Designing an antibody Fv against Immunity protein 8

The target is Immunity protein 8 from Eubacteriales, possibly a single domain of it: MEIKAINIKQKDYIDEEDFFLSCEVFIGPQKENYVYEVYDFNVISIKRLYEGFPDNGIMLNKGWMITKYYDESEMKQKINAIIKNCISDTDKNTYLNISSYFRMQES

The starting Fv, with its heavy (H:) and light (L:) chains each numbered sequentially: VH: QVQLKESGPGLVAPSQSLSITCTVSGFSLTSNNIHWVRQPPGKGLEWLGMMWSEGTTDYNSALKSRLSISKDNSKSQVFLKMNSLQTDDTAMYYCASSSVSRSSAMDYWGQGTSVTVSS VL: DIVMTQSPSSLAMSVGQKVTMNCKSSQSPGDEDWLNISVAWYQQKPGQSPKLLIYFVPRRYSGVPDRFIGSGSGTDFTLTISSVEAEDLADYFCQQHHEGTFTFGGGTKVEIK

Computed backbone of the complex, before any changes:
Amino acid sequence: MEIKAINIKQKDYIDEEDFFLSCEVFIGPQKENYVYEVYDFNVISIKRLYEGFPDNGIMLNKGWMITKYYDESEMKQKINAIIKNCISDTDKNTYLNISSYFRMQES
Amino acid sequence: QVQLKESGPGLVAPSQSLSITCTVSGFSLTSNNIHWVRQPPGKGLEWLGMMWSEGTTDYNSALKSRLSISKDNSKSQVFLKMNSLQTDDTAMYYCASSSVSRSSAMDYWGQGTSVTVSS
Amino acid sequence: DIVMTQSPSSLAMSVGQKVTMNCKSSQSPGDEDWLNISVAWYQQKPGQSPKLLIYFVPRRYSGVPDRFIGSGSGTDFTLTISSVEAEDLADYFCQQHHEGTFTFGGGTKVEIK
């Protein structure tokens, strides 16, 4: 299983400590370009999250990566680590395990 | 029904500035990104820059010093300004949208507005 | 700055033939940030605005016929029309997104004999 592509769909960037991204990631088997599942995820800096946090609320969100700094290499490494930990006996079960971290798109 | 329409000056003298307005309907500028693309007569497409839905801008690095993109969410308008025009800036100018919810690529395009730079 | 080199610049085919066109990114093989370059493909019929065909290889945009097939790996990408039809007379452009920059290829003109 590998990352086939990552796309930024939404970008709200002030600086490396103050940003939000909405992204999608394409994940599928090595050497099979047409076989993949697509997952949505968000990336938010902790400063942005704190400043936008509701005063009287609890936030429960699936597929959010929270970071101090904008760093695409670290984000990709984290996604790769998640994929590795989700590997199962079948590709179907691997995709299902990944869906506990990111929001699987319906096709 | 999604629509984009460009409105520009048609003819501009060399060394002057270009201003084009993209007026959109059928979607919100707070949930969609807007791109600017030009096409010289008989030539290919050149991406100029974009307005991300949250207000960030990115520009073609070769043109960045001459470009400015802004928007007015309440008027559903996105604005392109290009300074120091030369005759090789003659082109069809398009605005195009990408949706944050359906497609990451430019799925809706305006009809374009023709700009001729000539004395 | 990334350059998309598109080939051929033009071709002519009879109805029912397979059409293949290629796009190559100038991004080096060692670039690994968001490195799985996502390539989109657009069709522009004479006198019309571009239309989206493939929004991330190999995913077709809604309503695009199955004869349009995007493929590729690394820095090399292909659009194939499995059985070309008369209405496929158009210019075709690849486009990539990398770090907030969008770059189009030079285009491939497809003519129908």

All structures and effects described here are computational predictions, judged at the binding interface rather than measured.

1. H:p.Thr56Trp, in CDR-H2, is disfavored by the calculation. It replaces a small polar side chain with a bulky indole. The model cannot place the starting Fv on the target with confidence, and the same holds for this variant, so there are no reliable contacts to explain the decline. The starting design remains the parent, the design on which each new variant is built and against which it is compared.

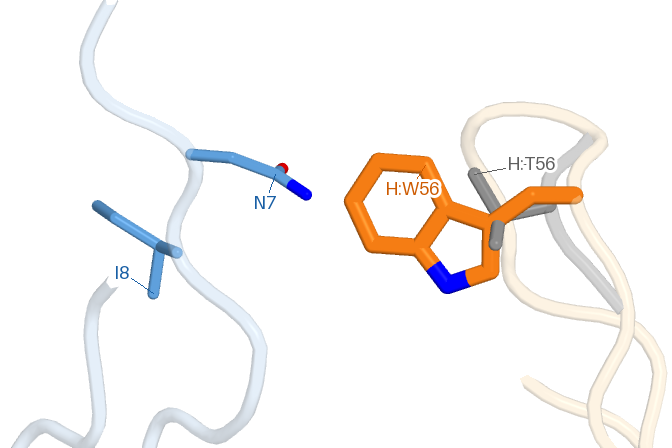
H:p.Thr56Trp near target Asn7 and Ile8, with the old binder laid onto the new pose, the old side chain in gray, the new one in orange and target residues in blue. Throughout, dashed lines are the polar contacts of just the one model drawn; some don't hold up in repeat predictions, and the text doesn't count them.

2. H:p.Val100Trp, in CDR-H3, is predicted to weaken binding. Tryptophan offers much more surface to bury than valine, but it also needs room. The binding arrangement is uncertain with either residue, so the cause stays open. The substitution is dropped.

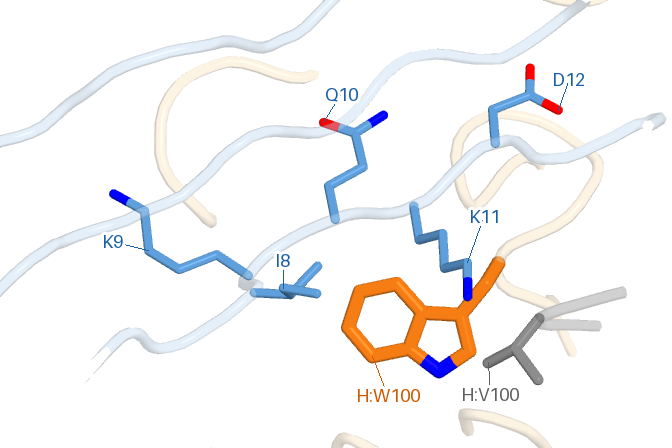
H:p.Val100Trp beside target Ile8 through Asp12, with the old binder superposed on the new pose.

3. With H:p.Trp52Val in CDR-H2 and H:p.Ser104Glu in CDR-H3, the Fv is less likely to bind, by the model. One substitution removes an aromatic ring and the other adds a negative charge. Again no dependable complex emerges, and their effects cannot be separated. The parent stands.

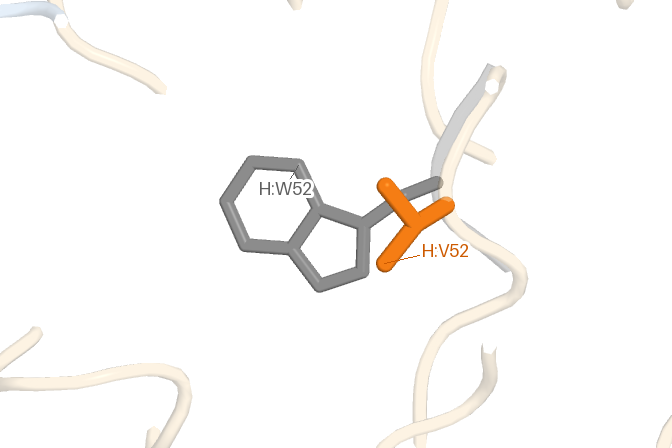
H:p.Trp52Val, with the old binder laid onto the new pose and no target residue near enough to draw.

4. The pair L:p.Trp34Phe in CDR-L1 and L:p.Arg59Leu in CDR-L2 is expected to reduce affinity. The first shrinks an aromatic side chain, and the second trades a charged hydrogen-bond donor for a hydrocarbon. With the docking still unresolved, neither can be tied to a lost contact, and neither is kept.

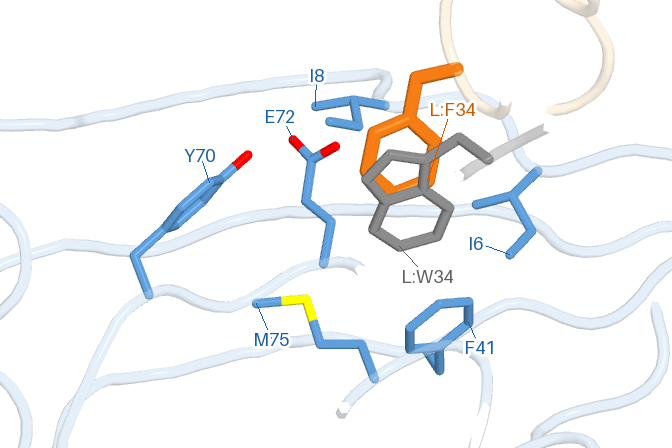
L:p.Trp34Phe among target Ile6, Ile8, Phe41, Tyr70, Glu72 and Met75.

5. Combining H:p.Thr56Ser in CDR-H2 with L:p.Glu99Ser in CDR-L3 is predicted to strengthen binding. The model now settles on a definite arrangement. H:Ser56 hydrogen-bonds to the backbone of target Lys11 and Tyr13, in a strand, while L:Ser99 hydrogen-bonds to target Glu72, in a helix. A glutamate at L:99 would plausibly repel Glu72, whereas a hydroxyl can donate a hydrogen bond to it. At H:56, losing threonine's methyl group may ease the approach to the backbone. Neither substitution can claim the gain alone, and both pass into the new parent.

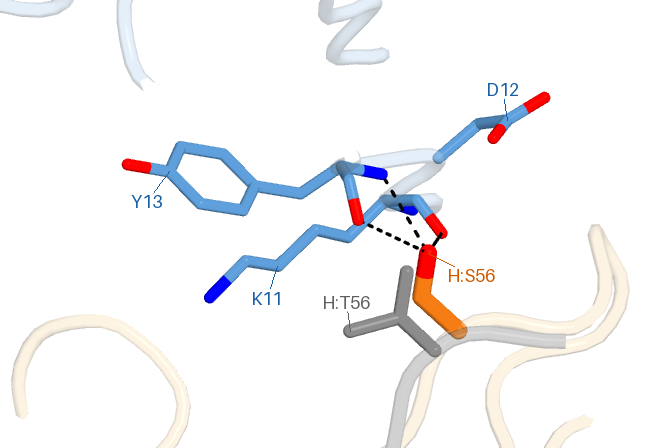
H:p.Thr56Ser next to target Lys11, Asp12 and Tyr13.

6. L:p.Leu35Gln in CDR-L1, together with L:p.Pro58Tyr in CDR-L2, is predicted to bind much more weakly. In the parent, L:Leu35 rests against target Lys76 and L:Pro58 against target Tyr34. In the variant, the model loses confidence in the whole placement. Glutamine may be a poorer partner for the hydrocarbon stem of lysine, and tyrosine may be too large for the spot that proline's compact ring occupies. Either could be responsible, and both are discarded.

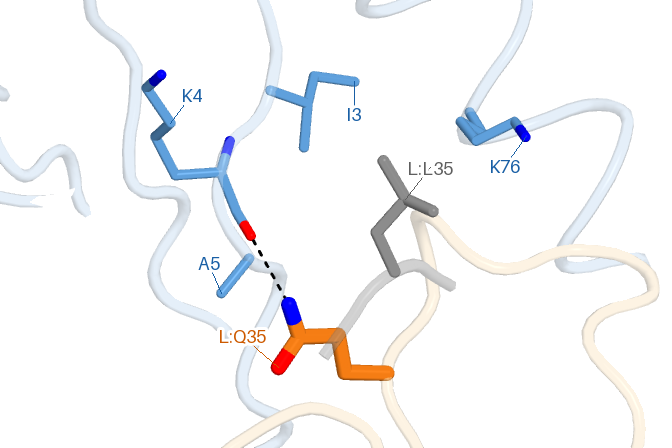
L:p.Leu35Gln with target Ile3, Lys4, Ala5 and Lys76.

7. The calculation disfavors L:p.Trp34Phe paired with L:p.Ile37Pro, both in CDR-L1. The parent's L:Trp34 nestles among target Ile6, Ile8, Glu72 and Met75, a largely hydrophobic patch where strand meets helix, and L:Ile37 touches target Lys4. The variant has no trustworthy docking. Phenylalanine may fill the patch less completely, and proline may distort the loop. Both variants carrying L:Phe34 fare worse, but each has a second substitution, so the case for tryptophan is only suggestive. The parent is retained.

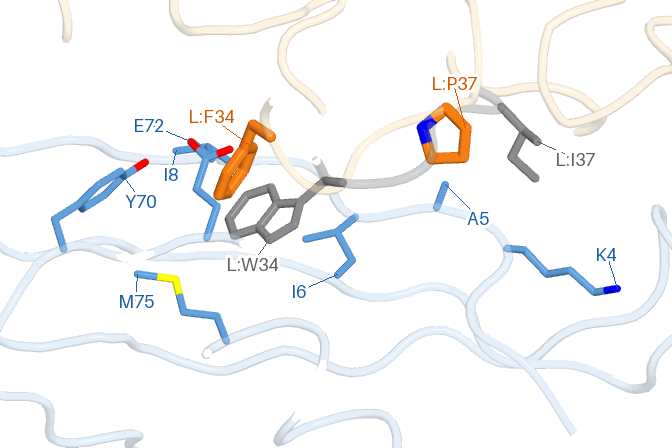
L:p.Trp34Phe and L:p.Ile37Pro with target Lys4, Ala5, Ile6, Ile8, Tyr70, Glu72 and Met75.

8. H:p.Ser101Gly, in CDR-H3, is expected to reduce affinity. The serine only grazes target Lys9, yet without it the predicted complex becomes uncertain. So faint a contact hardly explains the result. Glycine may instead make the loop more flexible and so costlier to order on binding. The serine stays.

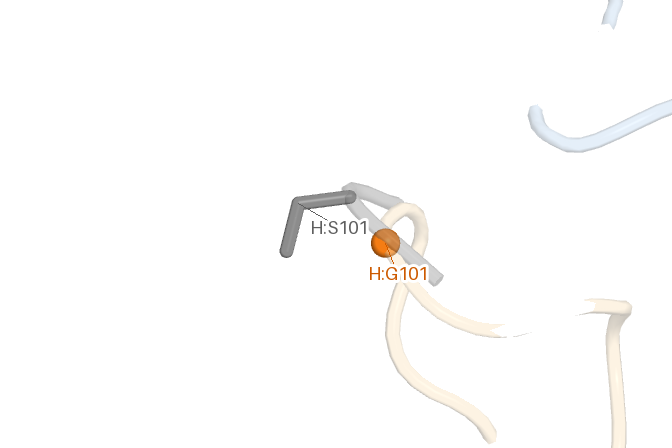
H:p.Ser101Gly, with no target residue close enough to be shown.

9. H:p.Ser103Gly, further along CDR-H3, makes the Fv less likely to bind, by the model. The parent's serine hydrogen-bonds to target Glu24, on a strand, and with glycine the Fv is no longer placed reliably. Losing the hydroxyl is a plausible cause, though added flexibility could also contribute. The parent is unchanged.

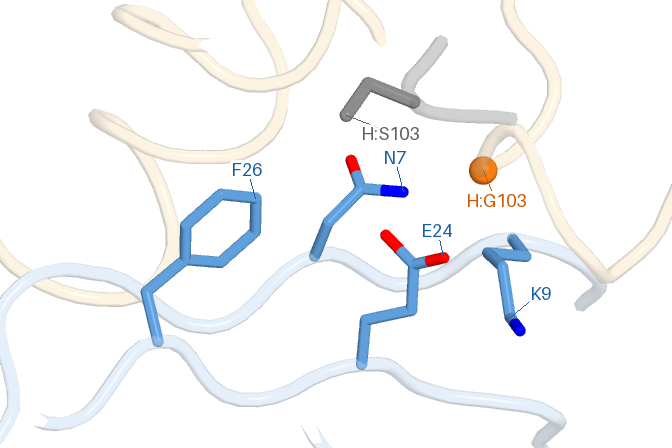
H:p.Ser103Gly near target Asn7, Lys9, Glu24 and Phe26.

10. H:p.Glu54Leu, in CDR-H2, is expected to enhance affinity greatly. The glutamate hydrogen-bonds to target Gln10 and lies against Lys11 and Asp12, which brings its negative charge close to that of Asp12. Leucine gives up the hydrogen bond but stays in contact with these residues and also reaches target Phe20. Elsewhere, L:Trp34 picks up a contact with target Leu21. The gain probably comes from relieving repulsion and burying nonpolar surface, which shows how a hydrogen bond can be worth sacrificing when its polar group sits in an unfavorable environment. This variant becomes the parent.

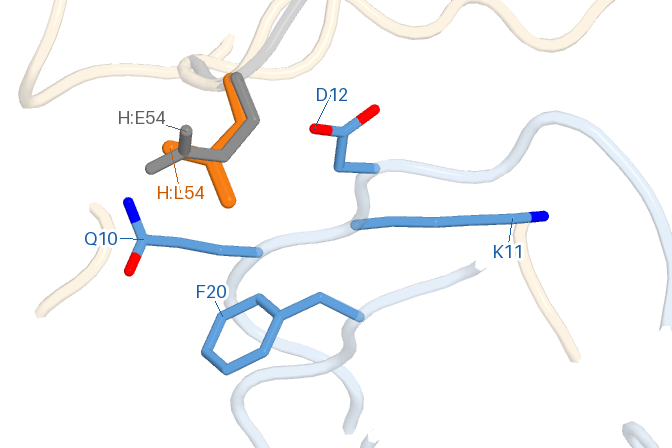
H:p.Glu54Leu with target Gln10, Lys11, Asp12 and Phe20.

11. L:p.Ser99Asp, in CDR-L3, is predicted to weaken binding. The hydrogen bond from serine to target Glu72 gives way to two carboxylates close together, and L:Trp34 loses touch with target Ile8. This single substitution supports the inference from variant 5 that an acid at L:99, whether glutamate or aspartate, is a poor neighbor for Glu72. Serine is kept.

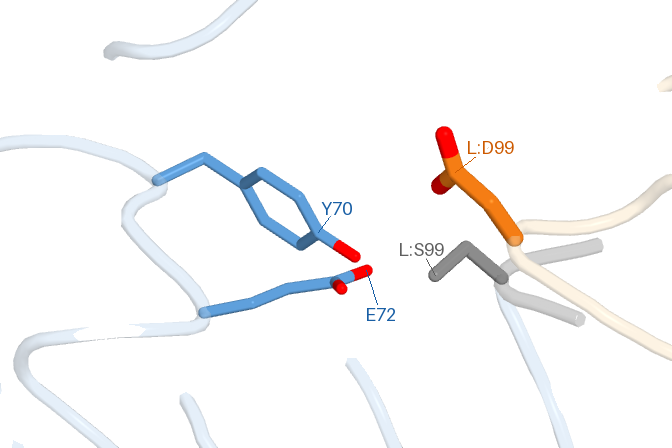
L:p.Ser99Asp beside target Tyr70 and Glu72.

12. H:p.Ile34Val, in CDR-H1, leaves predicted binding about the same. Neither side chain makes lasting contact with the target, so trimming one carbon alters nothing there directly. At a distance, L:Val57 gains a contact with target Tyr34 and L:Trp34 loses the one with target Leu21. With no clear advantage, the substitution is not carried forward.

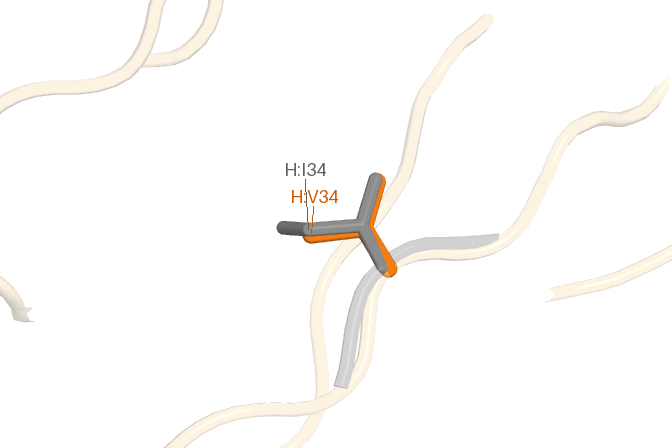
H:p.Ile34Val, with no target residue within drawing range.

13. H:p.Thr30Tyr in CDR-H1, combined with H:p.Val100Phe in CDR-H3, is strongly disfavored by the calculation. H:Thr30 just brushes target Gln10, and the tyrosine finds no stable partner. H:Val100 sits against Gln10, while the phenylalanine extends to target Lys9 as well. L:Trp34 again loses target Leu21, but variant 12 tolerates that loss. These contacts do not account for so large a decline. Along with variant 2, the result hints that H:100 is unsuited to aromatic bulk, although the tyrosine may share the blame. Both are set aside.

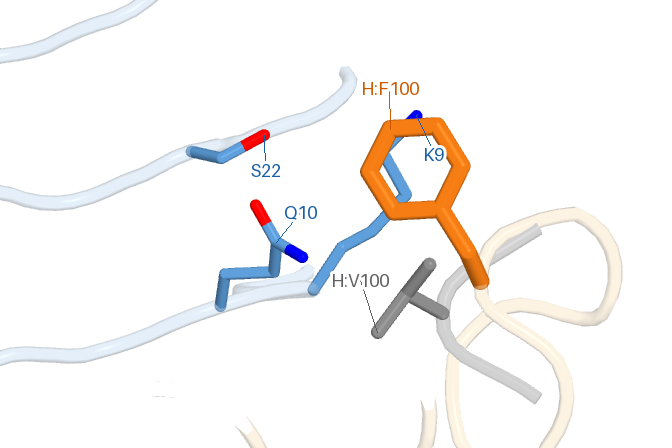
H:p.Val100Phe near target Lys9, Gln10 and Ser22.

14. The variant carrying H:p.Ser56Phe in CDR-H2 and H:p.Ser103Asp in CDR-H3 is far less likely to bind, by the model. In the current parent, H:Ser56 hydrogen-bonds to the backbone of target Tyr13, and H:Ser103 hydrogen-bonds to target Asn7 while touching Lys9. With both replaced, no convincing complex forms. Phenylalanine has no hydroxyl to offer the backbone, and aspartate would bring a negative charge near target Glu24. Both explanations agree with the other variants at these positions, but this pair cannot tell them apart. The serines remain.

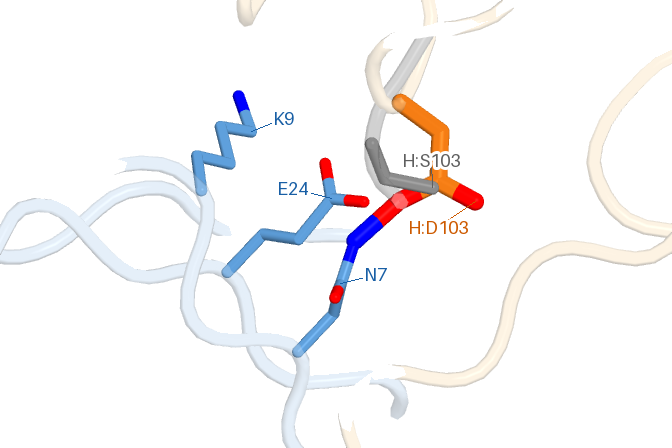
H:p.Ser103Asp with target Asn7, Lys9 and Glu24.

15. With H:p.Ala105Glu, in CDR-H3, the Fv is predicted to bind more tightly. Neither alanine nor glutamate has a persistent contact with the target, and the differences appear elsewhere. L:Asp33 now lies against target Lys76 and forms a salt bridge with it, and L:Ile37 meets target Phe26. Meanwhile H:Ser103 loses its hydrogen bond to target Asn7, and L:Trp34 its contact with target Leu21. The benefit seems indirect, perhaps a small adjustment in how the loops sit, but the contacts do not reveal the mechanism. This variant is the new parent.

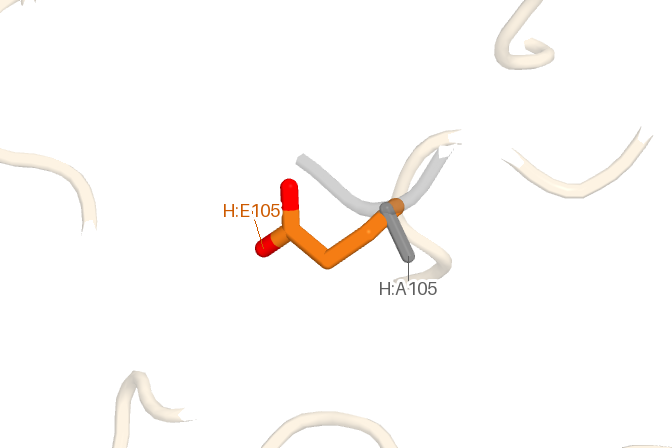
H:p.Ala105Glu, with no target residue near enough to appear.

16. L:p.Ser38Leu in CDR-L1 with L:p.Thr101Ile in CDR-L3 is expected to leave affinity essentially unchanged. The leucine reaches target Ala5 and Asn7, which the serine does not steadily touch, while L:101 has no regular partner in either form. Added contact therefore need not improve a design. Covering the polar Asn7 with hydrocarbon may offset the benefit, or the two substitutions may cancel. Neither is adopted.

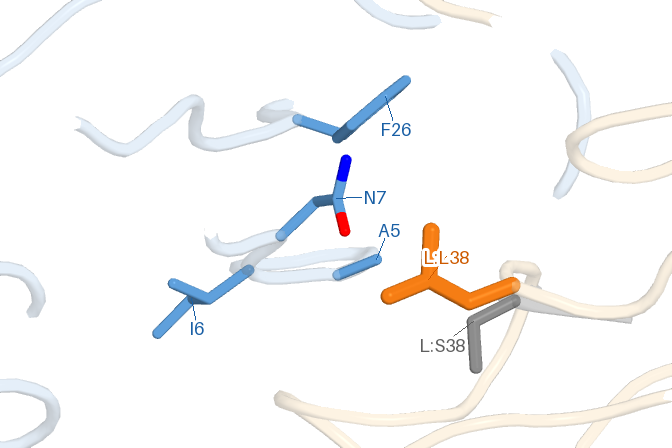
L:p.Ser38Leu beside target Ala5, Ile6, Asn7 and Phe26.

17. L:p.Phe56Gln, in CDR-L2, is expected to reduce affinity. The phenylalanine covers target Ala5, Asn7 and Phe26 on the face of the sheet, whereas glutamine keeps only Phe26. L:Ile37 also parts from target Lys4, and L:His98 loses its hydrogen bond to target Glu72. A broad, rigid ring apparently fits this surface better than a flexible amide and may help seat the other light-chain loops. Phenylalanine stays.

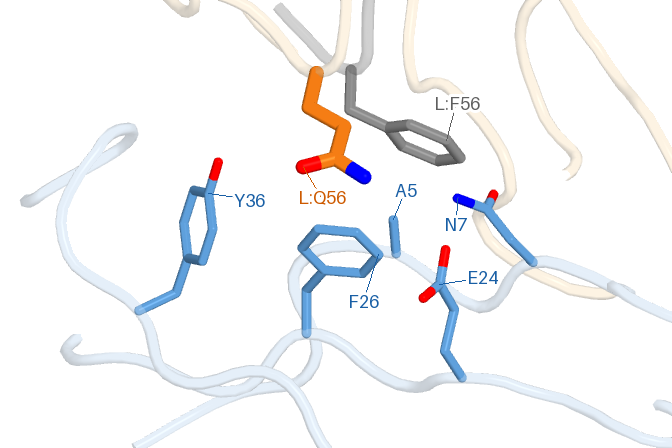
L:p.Phe56Gln with target Ala5, Asn7, Glu24, Phe26 and Tyr36.

18. H:p.Asp58Ser, in CDR-H2, is predicted to weaken binding sharply. The aspartate forms a salt bridge with target Lys11, while the shorter, neutral serine holds no consistent contact. The Fv shifts on the target: L:Leu35 gains a contact with target Ile6, but L:Asp33 loses both its packing and its salt bridge with target Lys76, and L:Ile37 leaves target Phe26. The charge pair at H:58 thus appears to anchor the orientation of both chains. The substitution is rejected.

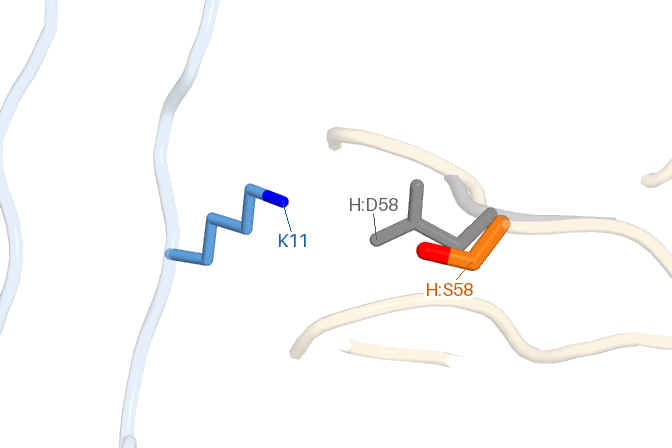
H:p.Asp58Ser next to target Lys11.

The best design overall is variant 15, which carries H:p.Glu54Leu, H:p.Thr56Ser, H:p.Ala105Glu and L:p.Glu99Ser. It has a confidently modelled interface and is predicted to bind far more tightly than the starting Fv.

Its sequence is: VH: QVQLKESGPGLVAPSQSLSITCTVSGFSLTSNNIHWVRQPPGKGLEWLGMMWSLGSTDYNSALKSRLSISKDNSKSQVFLKMNSLQTDDTAMYYCASSSVSRSSEMDYWGQGTSVTVSS VL: DIVMTQSPSSLAMSVGQKVTMNCKSSQSPGDEDWLNISVAWYQQKPGQSPKLLIYFVPRRYSGVPDRFIGSGSGTDFTLTISSVEAEDLADYFCQQHHSGTFTFGGGTKVEIK

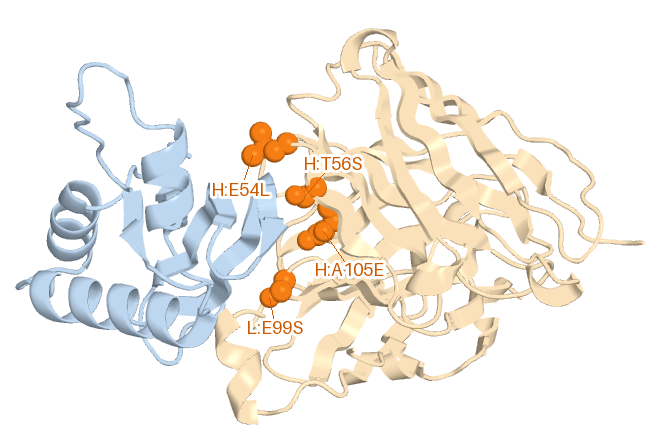
The whole final complex, with the target in pale blue, the binder in pale orange and the side chains that differ from the start as orange spheres.

The predictions favor a binder that follows the target's strand from Lys4 to Tyr13 and grips the surfaces on either side. In the heavy chain, the best-supported choices are a nonpolar leucine at H:54, against target Asp12 and Phe20, and an acid at H:58, paired with target Lys11. H:Trp52 lies along target Ile8 through Lys11. Small hydroxyl side chains suit H:56, facing the target's Tyr13 backbone, and H:103, facing target Glu24. Glutamate at H:105 is also favored, apparently indirectly.

In the light chain, the predictions favor an aromatic ring at L:56, over target Ala5, Asn7 and Phe26, and a neutral hydrogen-bond donor at L:99, opposite target Glu72. L:Trp34 fills the patch formed by target Ile6, Ile8, Glu72 and Met75, and makes a backbone hydrogen bond with Ile6. L:Asp33 pairs with target Lys76, while L:Ile37, L:Pro58 and L:Arg59 extend the interface toward target Tyr34 and Tyr36. These positions are supported by their modelled contacts, but none is tested alone.

The calculation disfavors acids beside target Asp12 or Glu72, loss of the salt bridge to target Lys11, and glycine at H:101 or H:103. Less conclusively, it also disfavors large aromatics at H:56 and H:100. Side chains matched to the local charge and space fare better in these predictions than those that merely add contact.